Designing a nanobody against a Cryobacterium death-on-curing toxin

The surface this nanobody covers is a patch of helices and neighbouring loops, together with the C-terminal tail, on a type II toxin-antitoxin system death-on-curing family toxin from Cryobacterium. Every structure here is a model, and every outcome reflects a computed assessment of the interface, with no affinity measured.

Target sequence: MTAFLLPEQVLAIHDLQSSQPLRSEGALKGAVTRPQSAWSDQLLYPTTVAQAAVLLTSICQAQAFLDGNKRTAWVACDVFLTLNGLHLTQVSDDDVVALMHGISRGTRDVASVTEWISTHTTTNRSEP

Starting nanobody: EVQLVESGGGLVQAGGSLRLSCVASGIKFGNQKVAWYRQPPGNERDWVATIYFFVGLAADSVKGRFTVSRDNAKNTLYLQMNSLEPEDTATYYCWDNKNKIWGQGTLVTVSS

Co-folded model of the target and the binder:
Amino acid sequence: MTAFLLPEQVLAIHDLQSSQPLRSEGALKGAVTRPQSAWSDQLLYPTTVAQAAVLLTSICQAQAFLDGNKRTAWVACDVFLTLNGLHLTQVSDDDVVALMHGISRGTRDVASVTEWISTHTTTNRSEP
Amino acid sequence: EVQLVESGGGLVQAGGSLRLSCVASGIKFGNQKVAWYRQPPGNERDWVATIYFFVGLAADSVKGRFTVSRDNAKNTLYLQMNSLEPEDTATYYCWDNKNKIWGQGTLVTVSS
């Protein structure tokens, strides 16, 4: 069973990295709960990686915070993957900047982000 | 200079408890991903537990018996080990993921 983040957990992630306020509670709640979206009792995003991609994209684009939306989205995604036994690997700072820029500009859709995450994660915890 | 120093290892009877500490200098743990690994005699190093922000995870083999925690005021990572078994005998290492640094290790020996 996938463990999902709560809006208050994502708010806590943001507040540890920024003093700027939450601008919209509704936007935050909507973004954080979107990975759990379902149609006819079937999850729209059935894999953990797809759910991580939706979380990343939704927080980044919702702009629920006055500042720090991209960084909060990235850290929330990393925490979500970690909580669910997946580990980001071989990710440079330039890779992250390019990814988040594409998400922010709307040139990367959820499918593209899902593939990116899939190629940069591993389940192998024996290797630090 | 960044250093991680583990302590709290020793000899303990099966069923007993130990608390390991890892003190960092030259860095602050903060919310960073930090972990415990162990190396049983003659074997490879295995993951034990990780803490990252509010998330604490432990390997299935120690789940329910070992708890990872962090005290940021003391810049210290802890591993509380309960219901110890002879199979838990190993050198325990602290790992800081951001800086890719190991501690020197602390030996835990569990006798029957």

Residues are numbered sequentially along each chain, without an antibody numbering scheme. In the starting model, the binder's CDR2 loop lies across the target's helices, its Lys33 forms a salt bridge with target Asp78, and its framework meets the tail at Arg125 and Pro128. Each step makes a mutation in the binder and compares the result with the parent sequence, the leading design at that point.

1. Phe53 in the binder's CDR2 rests against target Leu16 and Val75. What happens when F53L exchanges its ring for a branched aliphatic side chain? The mutation is predicted to weaken binding and is dropped. The variant cannot be placed reliably on the target, so its contacts are unknown, but hydrophobicity alone seems insufficient here.

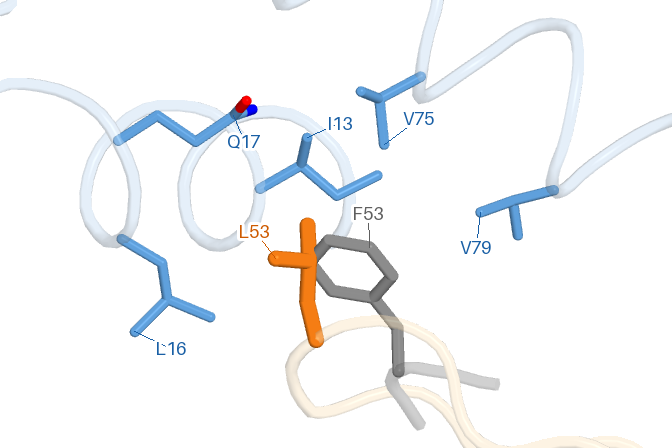
F53L near target Ile13, Leu16, Gln17, Val75 and Val79, with the old side chain in gray, the new one in orange and target residues in blue. Only one of the repeated predictions is pictured each time, with dashes for its possible hydrogen bonds; the discussion ignores those that don't recur across predictions.

2. Next door, binder Phe54 touches target Gln9 and Ile13. How does the small, polar serine of F54S compare? Predicted binding is reduced, and Phe54 stays. Again the model settles on no trustworthy arrangement. Serine probably leaves uncovered the nonpolar surface that the ring buries.

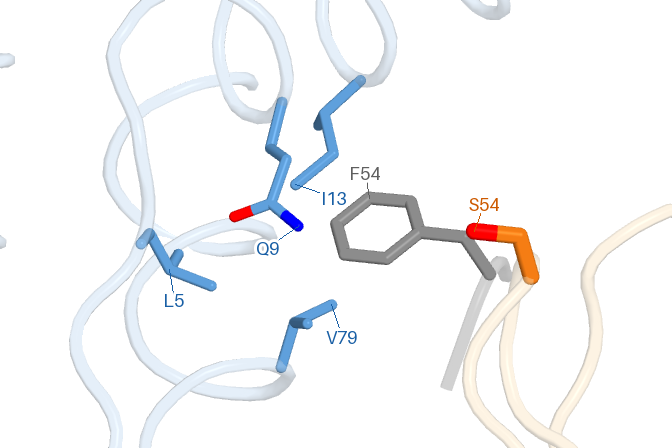
F54S, with the variant laid onto the earlier design's pose, near target Leu5, Gln9, Ile13 and Val79.

3. Gly56, also in CDR2, has no consistent contact with the target. What does giving it a side chain through G56T do? This is expected to help, and the variant becomes the parent sequence. Thr56 makes no lasting contact either, and binder Tyr37 loses touch with target Pro128, so the contacts do not explain the gain. Threonine may restrict a loop that glycine leaves flexible.

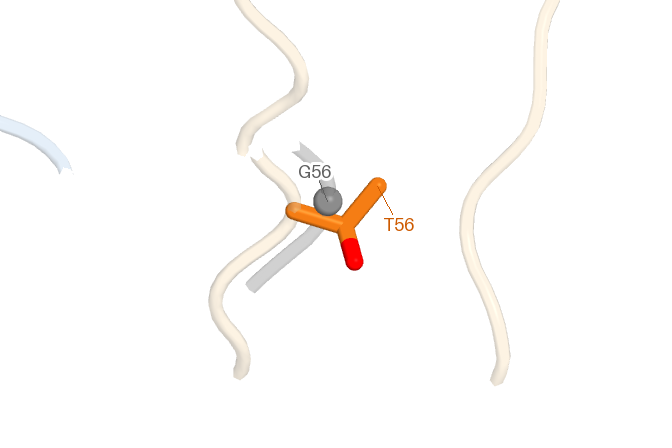
G56T, with no target residue close enough to be drawn.

4. Thr50 of CDR2 likewise stays clear of the target. What follows when T50Y puts a large aromatic group there? The variant is inferior by the score and is set aside. Tyr50 reaches target Thr82, and binder Tyr37, Tyr52 and Phe53 gain Pro128, Val75 and Gln17, respectively. However, Tyr52 loses Thr82 and Phe53 loses Val79. The added bulk may push its neighbours out of better positions.

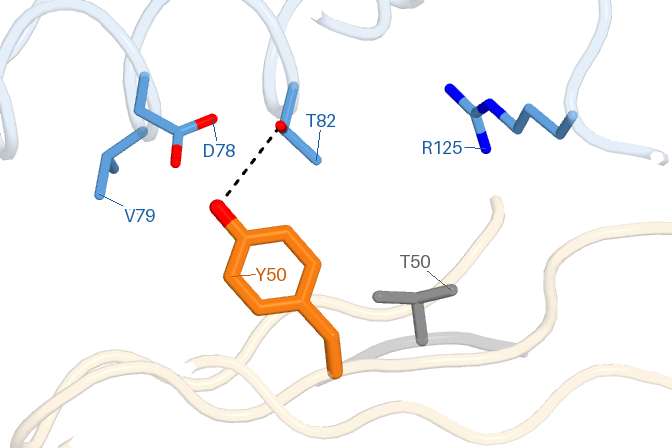
T50Y near target Asp78, Val79, Thr82 and Arg125.

5. In the current parent sequence, Phe53 lies against target Ile13, Leu16, Val75 and Val79. How does a negative charge fare there, with F53E? It is expected to hurt, so the phenylalanine remains. Glu53 touches only Ile13, while binder Tyr52 trades Thr82 for Val75 and Tyr37 regains Pro128. A carboxylate is costly to strip of water, and these nonpolar partners probably offer little in return.

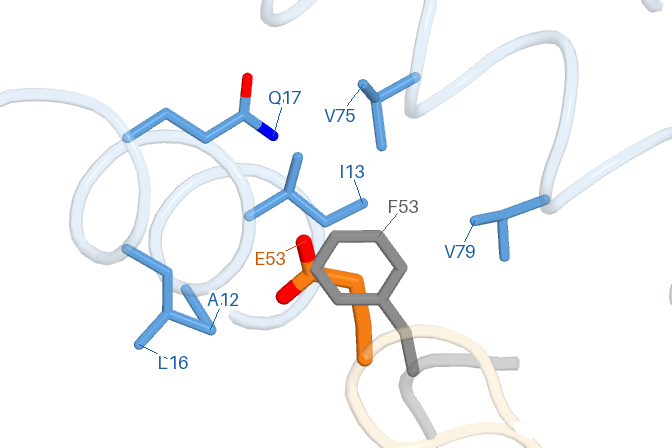
F53E near target Ala12, Ile13, Leu16, Gln17, Val75 and Val79.

6. Trp95 in the binder's CDR3 leans on Pro128 in the target's tail. Does the smaller ring of W95Y make a difference? Predicted binding is essentially unchanged, and the parent sequence keeps tryptophan. Tyr95 meets the same proline. Aromatic faces commonly stack against proline, and either ring appears adequate.

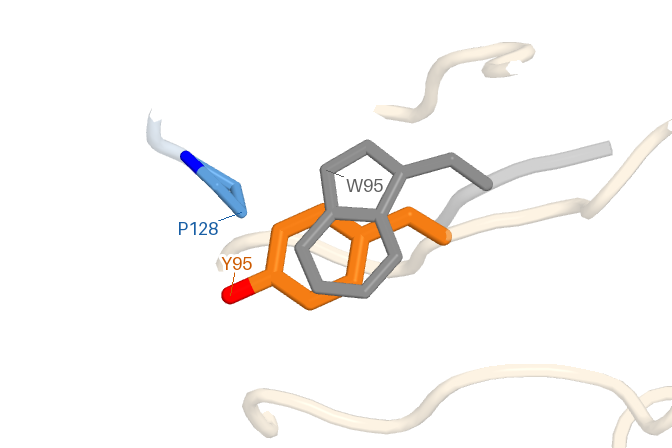
W95Y beside target Pro128.

7. Val55 of CDR2 sits against target Thr82 and Leu83. What comes of V55T, which keeps the shape but swaps a methyl group for a hydroxyl? The variant is expected to be a much weaker binder and is discarded. It yields no dependable model of the complex. Since the side chain hardly changes in size, the likely cause is polarity in a spot that favors hydrocarbon.

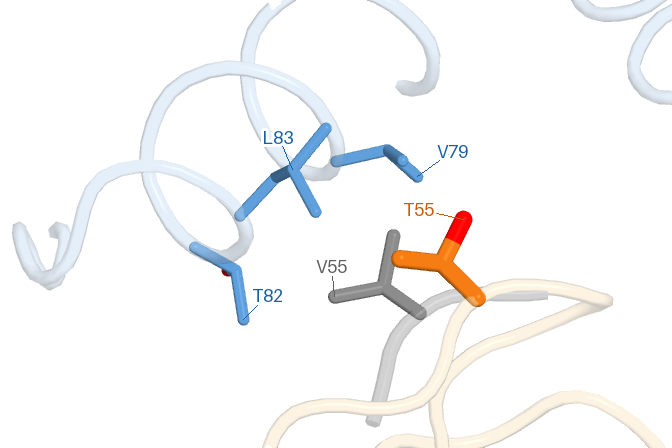
V55T near target Val79, Thr82 and Leu83.

8. Tyr52 in CDR2 hydrogen-bonds to target Asp78 and lies against Asp78, Val79 and Thr82. How does the shorter amide of Y52N compare? It is predicted to strengthen binding and joins G56T in the parent sequence. Asn52 hydrogen-bonds to both Asp78 and Thr82 while still touching Val79. Binder Leu57 moves from Thr82 to Gly85, and Tyr37 recovers Pro128. A compact group that can donate and accept hydrogen bonds seems well matched to this polar part of the helix.

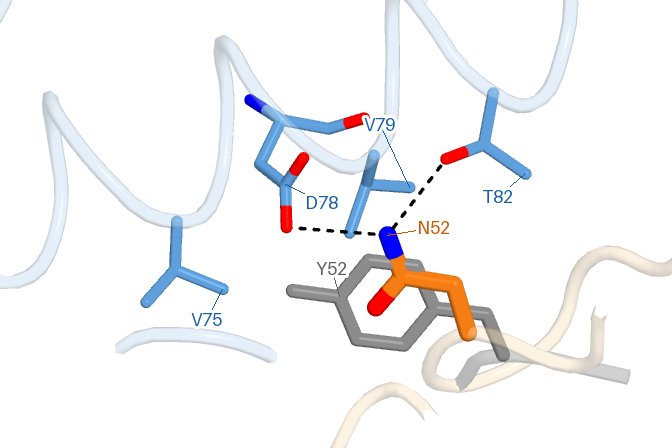
Y52N near target Val75, Asp78, Val79 and Thr82.

9. Asn31 in the binder's CDR1 touches target Leu16. What is the effect of N31D, which adds a charge at nearly constant size? The score hardly moves, and the mutation is not carried forward. Asp31 keeps the contact with Leu16, which suggests that this contact does not depend on the amide.

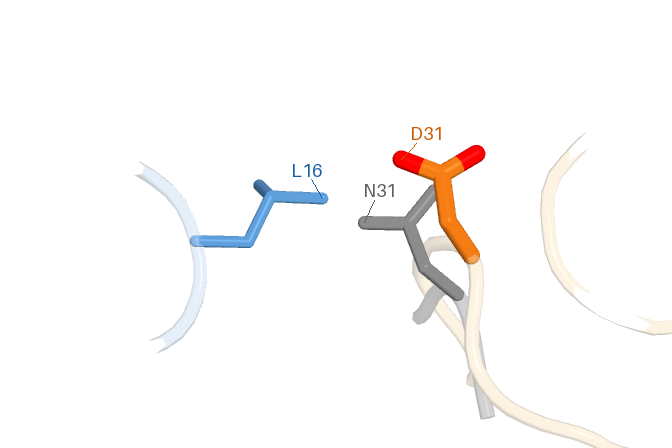
N31D beside target Leu16.

10. Binder Phe54 now covers target Leu5, Gln9, Ile13 and Val79. Where does F54L, nonpolar but without a ring, leave the design? Predicted binding is reduced, and the parent sequence stands. Leu54 has no persistent contact with the target. It probably lacks the reach and broad face needed to span these residues, which lie far apart along the target's chain.

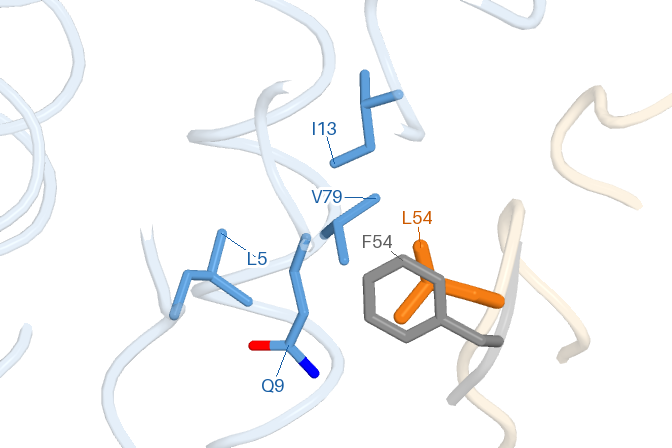
F54L near target Leu5, Gln9, Ile13 and Val79.

11. Binder Val55 is in contact with target Val79, Thr82 and Leu83. What does the extra carbon of V55I bring? The two designs come out about level, so valine is retained. Ile55 touches the same residues. Taken with step 7, this suggests that the position tolerates a little more bulk as long as it stays nonpolar.

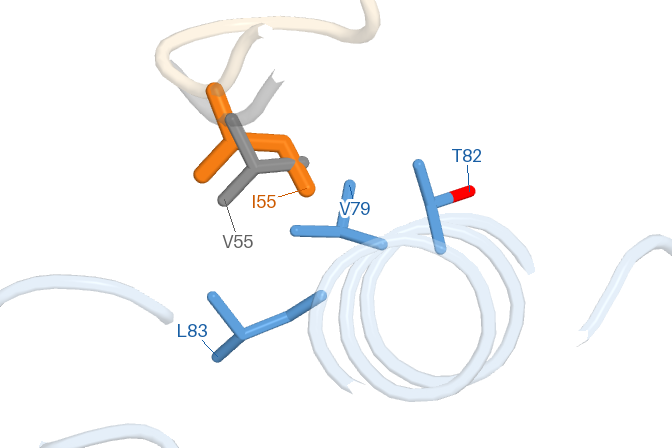
V55I near target Val79, Thr82 and Leu83.

12. Binder Asn52 hydrogen-bonds to target Asp78 and Thr82 and touches Val79. What if N52V puts a similarly sized hydrocarbon in its place? This is predicted to weaken binding sharply, and Asn52 stays. Val52 still meets Val79 and Thr82 but cannot make the side-chain hydrogen bonds, which is the likely cost. Elsewhere, binder Phe54 loses Ile13, while Trp47 gains His87 and Leu57 gains Thr82.

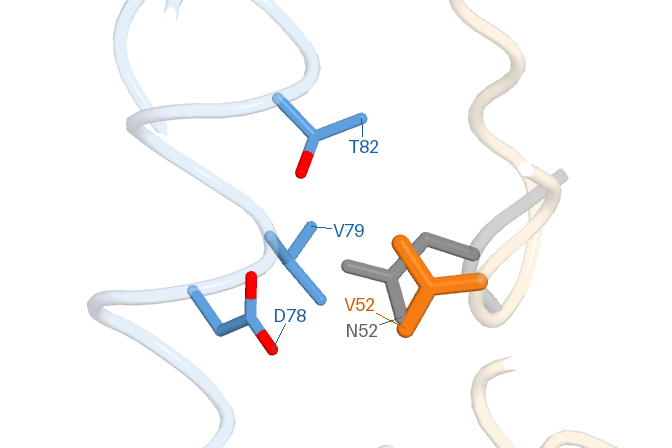
N52V near target Asp78, Val79 and Thr82.

13. Phe29 in CDR1 makes no regular contact with the target. How does the design respond to F29L? Predicted binding is improved, and the mutation enters the parent sequence. Leu29 also stays off the target, and the only contact change is that binder Leu57 leaves Gly85. The interface offers no explanation, although leucine might alter how CDR1 settles against the rest of the nanobody.

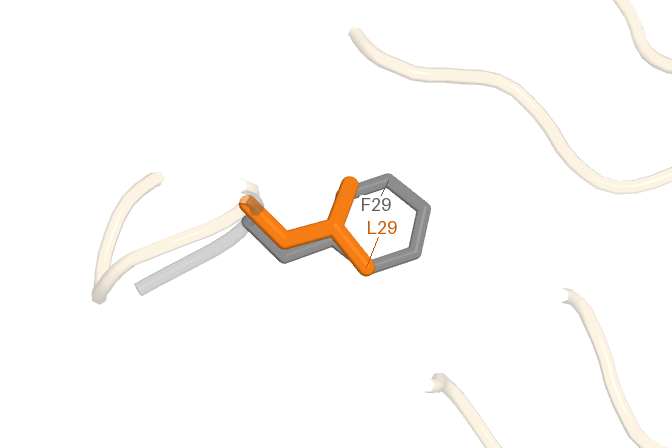
F29L, with no target residue near enough to be drawn.

14. Leu57 of CDR2 only grazes target Thr82, Gly85 and Arg125. What happens when L57G removes its side chain? Predicted binding stays about the same, and leucine is kept. Gly57 just brushes Thr82. Binder Tyr37 gains a hydrogen bond to His87, Lys33 sits more snugly against Asp78, Trp47 trades Arg125 for Gly85, and Phe54 loses Leu5. Either these changes offset one another or the leucine contributes little.

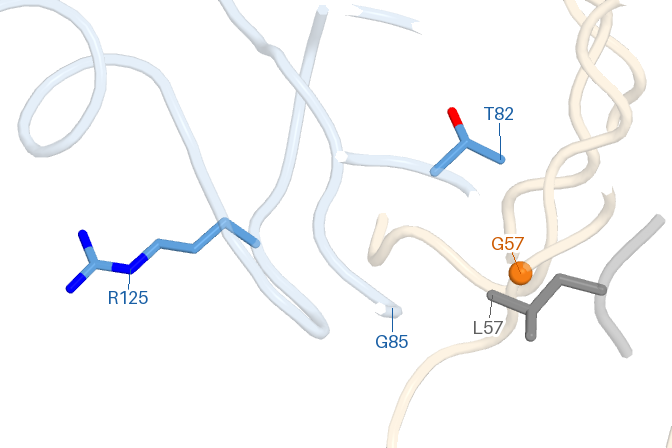
L57G near target Thr82, Gly85 and Arg125.

15. Back at binder Phe54, which spans target Leu5, Gln9, Ile13 and Val79, how does the smaller, polar ring of F54H perform? It is expected to hurt a great deal and is rejected. His54 holds no stable contact, and the nanobody sits differently on the target: Phe53 loses Val75, Trp47 moves from Arg125 to His87, and Leu57 gains Gly85. A flat ring is apparently not enough, perhaps because histidine's nitrogens suit this mostly nonpolar patch poorly.

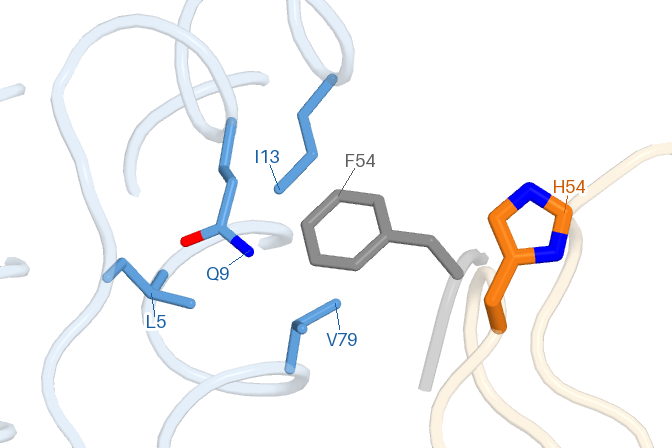
F54H near target Leu5, Gln9, Ile13 and Val79.

16. Histidine can donate and accept hydrogen bonds, as binder Asn52 does in its pairing with target Asp78 and Thr82. What, then, is the result of N52H? The variant is far inferior by the score, leaving the parent sequence in place. His52 lies against Asp78 and Val79 but forms neither hydrogen bond, and binder Phe54 loses Leu5. The ring probably cannot put its polar atoms where the amide does.

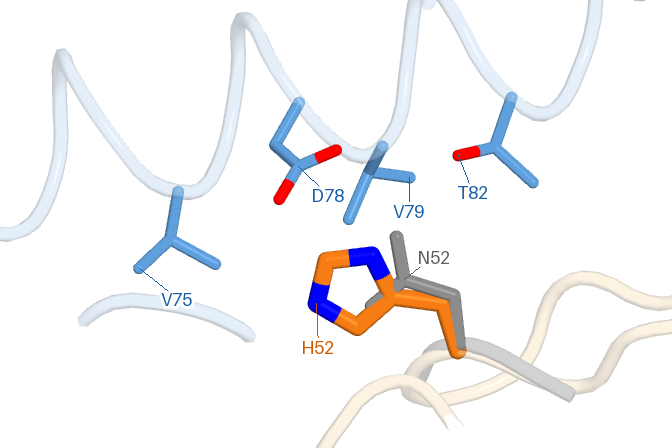
N52H near target Val75, Asp78, Val79 and Thr82.

17. F54Y preserves the ring that binder Phe54 lays over target Leu5, Gln9, Ile13 and Val79, and adds a hydroxyl. Does that matter? Predicted binding is greatly reduced, so phenylalanine is retained. Tyr54 touches only Gln9. The hydroxyl may find neither room nor a partner among the nonpolar residues, keeping the ring from settling in.

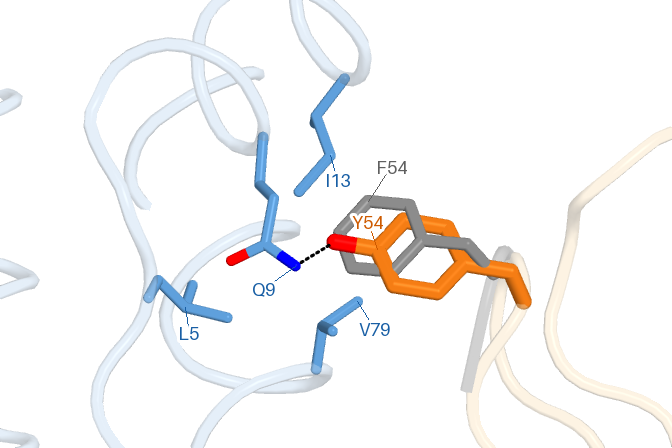
F54Y near target Leu5, Gln9, Ile13 and Val79.

18. Binder Phe53 bridges target Ile13, Leu16, Val75 and Val79. How does the beta-branched side chain of F53I serve there? The variant is expected to be a weaker binder and is not kept. Ile53 reaches only Leu16 and Val79, and the nanobody changes position. Its Tyr37 and Trp95 lose Pro128, Trp47 exchanges Arg125 for His87 and Asn124, and Lys33 presses against Asp78. As with leucine, the inference is that an aliphatic group fills this space less well than the ring.

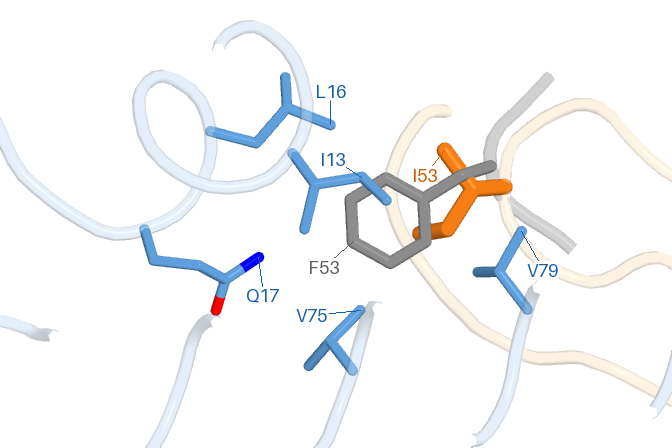
F53I near target Ile13, Leu16, Gln17, Val75 and Val79.

19. What does N52F do, putting a nonpolar ring where binder Asn52 hydrogen-bonds to target Asp78 and Thr82? It is predicted to weaken binding, and asparagine remains. Phe52 touches Asp78 and Val79 without hydrogen bonds, and binder Leu57 picks up Thr82. Losing those bonds is again the probable cause, though the contacts do not show why the penalty is milder than with valine or histidine.

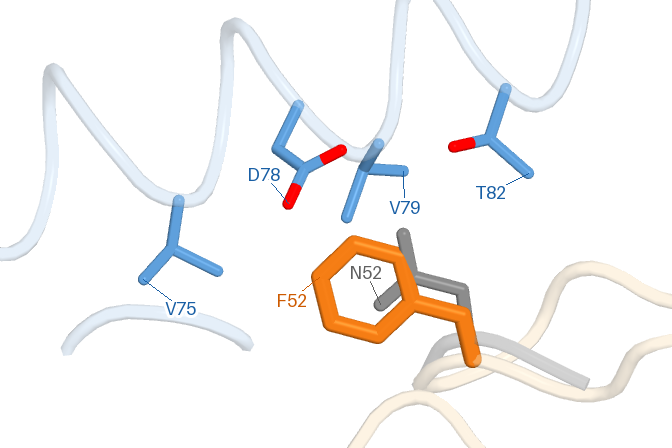
N52F near target Val75, Asp78, Val79 and Thr82.

The best design overall is the parent sequence from step 13, carrying F29L+Y52N+G56T. It is expected to be a much stronger binder than the starting nanobody, although its modelled interface is only moderately confident.

Final nanobody: EVQLVESGGGLVQAGGSLRLSCVASGIKLGNQKVAWYRQPPGNERDWVATINFFVTLAADSVKGRFTVSRDNAKNTLYLQMNSLEPEDTATYYCWDNKNKIWGQGTLVTVSS

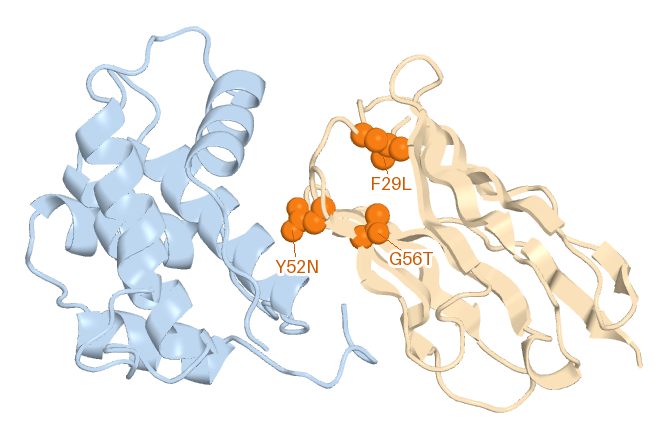
The whole final complex, with the target in pale blue, the binder in pale orange and the side chains that differ from the start as orange spheres.

Against this target, the predictions favor an interface carried by binder positions 52 to 55 in CDR2. Position 52 does best with asparagine, whose compact amide hydrogen-bonds to target Asp78 and Thr82, next to the salt bridge from binder Lys33 to Asp78. Positions 53 and 54 both favor phenylalanine, the first over target Ile13, Leu16, Val75 and Val79 and the second over Leu5, Gln9, Ile13 and Val79. Position 55 wants a branched nonpolar side chain, valine or isoleucine, against target Val79, Thr82 and Leu83.

The margins look more forgiving. Binder Tyr37, Trp95 and Trp102 meet target Pro128 and Trp47 meets Arg125, with tyrosine serving about equally well at 95. Aspartate at 31 and glycine at 57 make little difference. Leu29 and Thr56 are favored without consistently touching the target, for reasons that remain uncertain.

The predictions argue against polar or charged groups at positions 53 to 55, even a single added hydroxyl at 54 or 55, and against aliphatic replacements for either phenylalanine. They also disfavor a bulky tyrosine at 50 and any side chain at 52 that gives up the hydrogen bonds to target Asp78 and Thr82.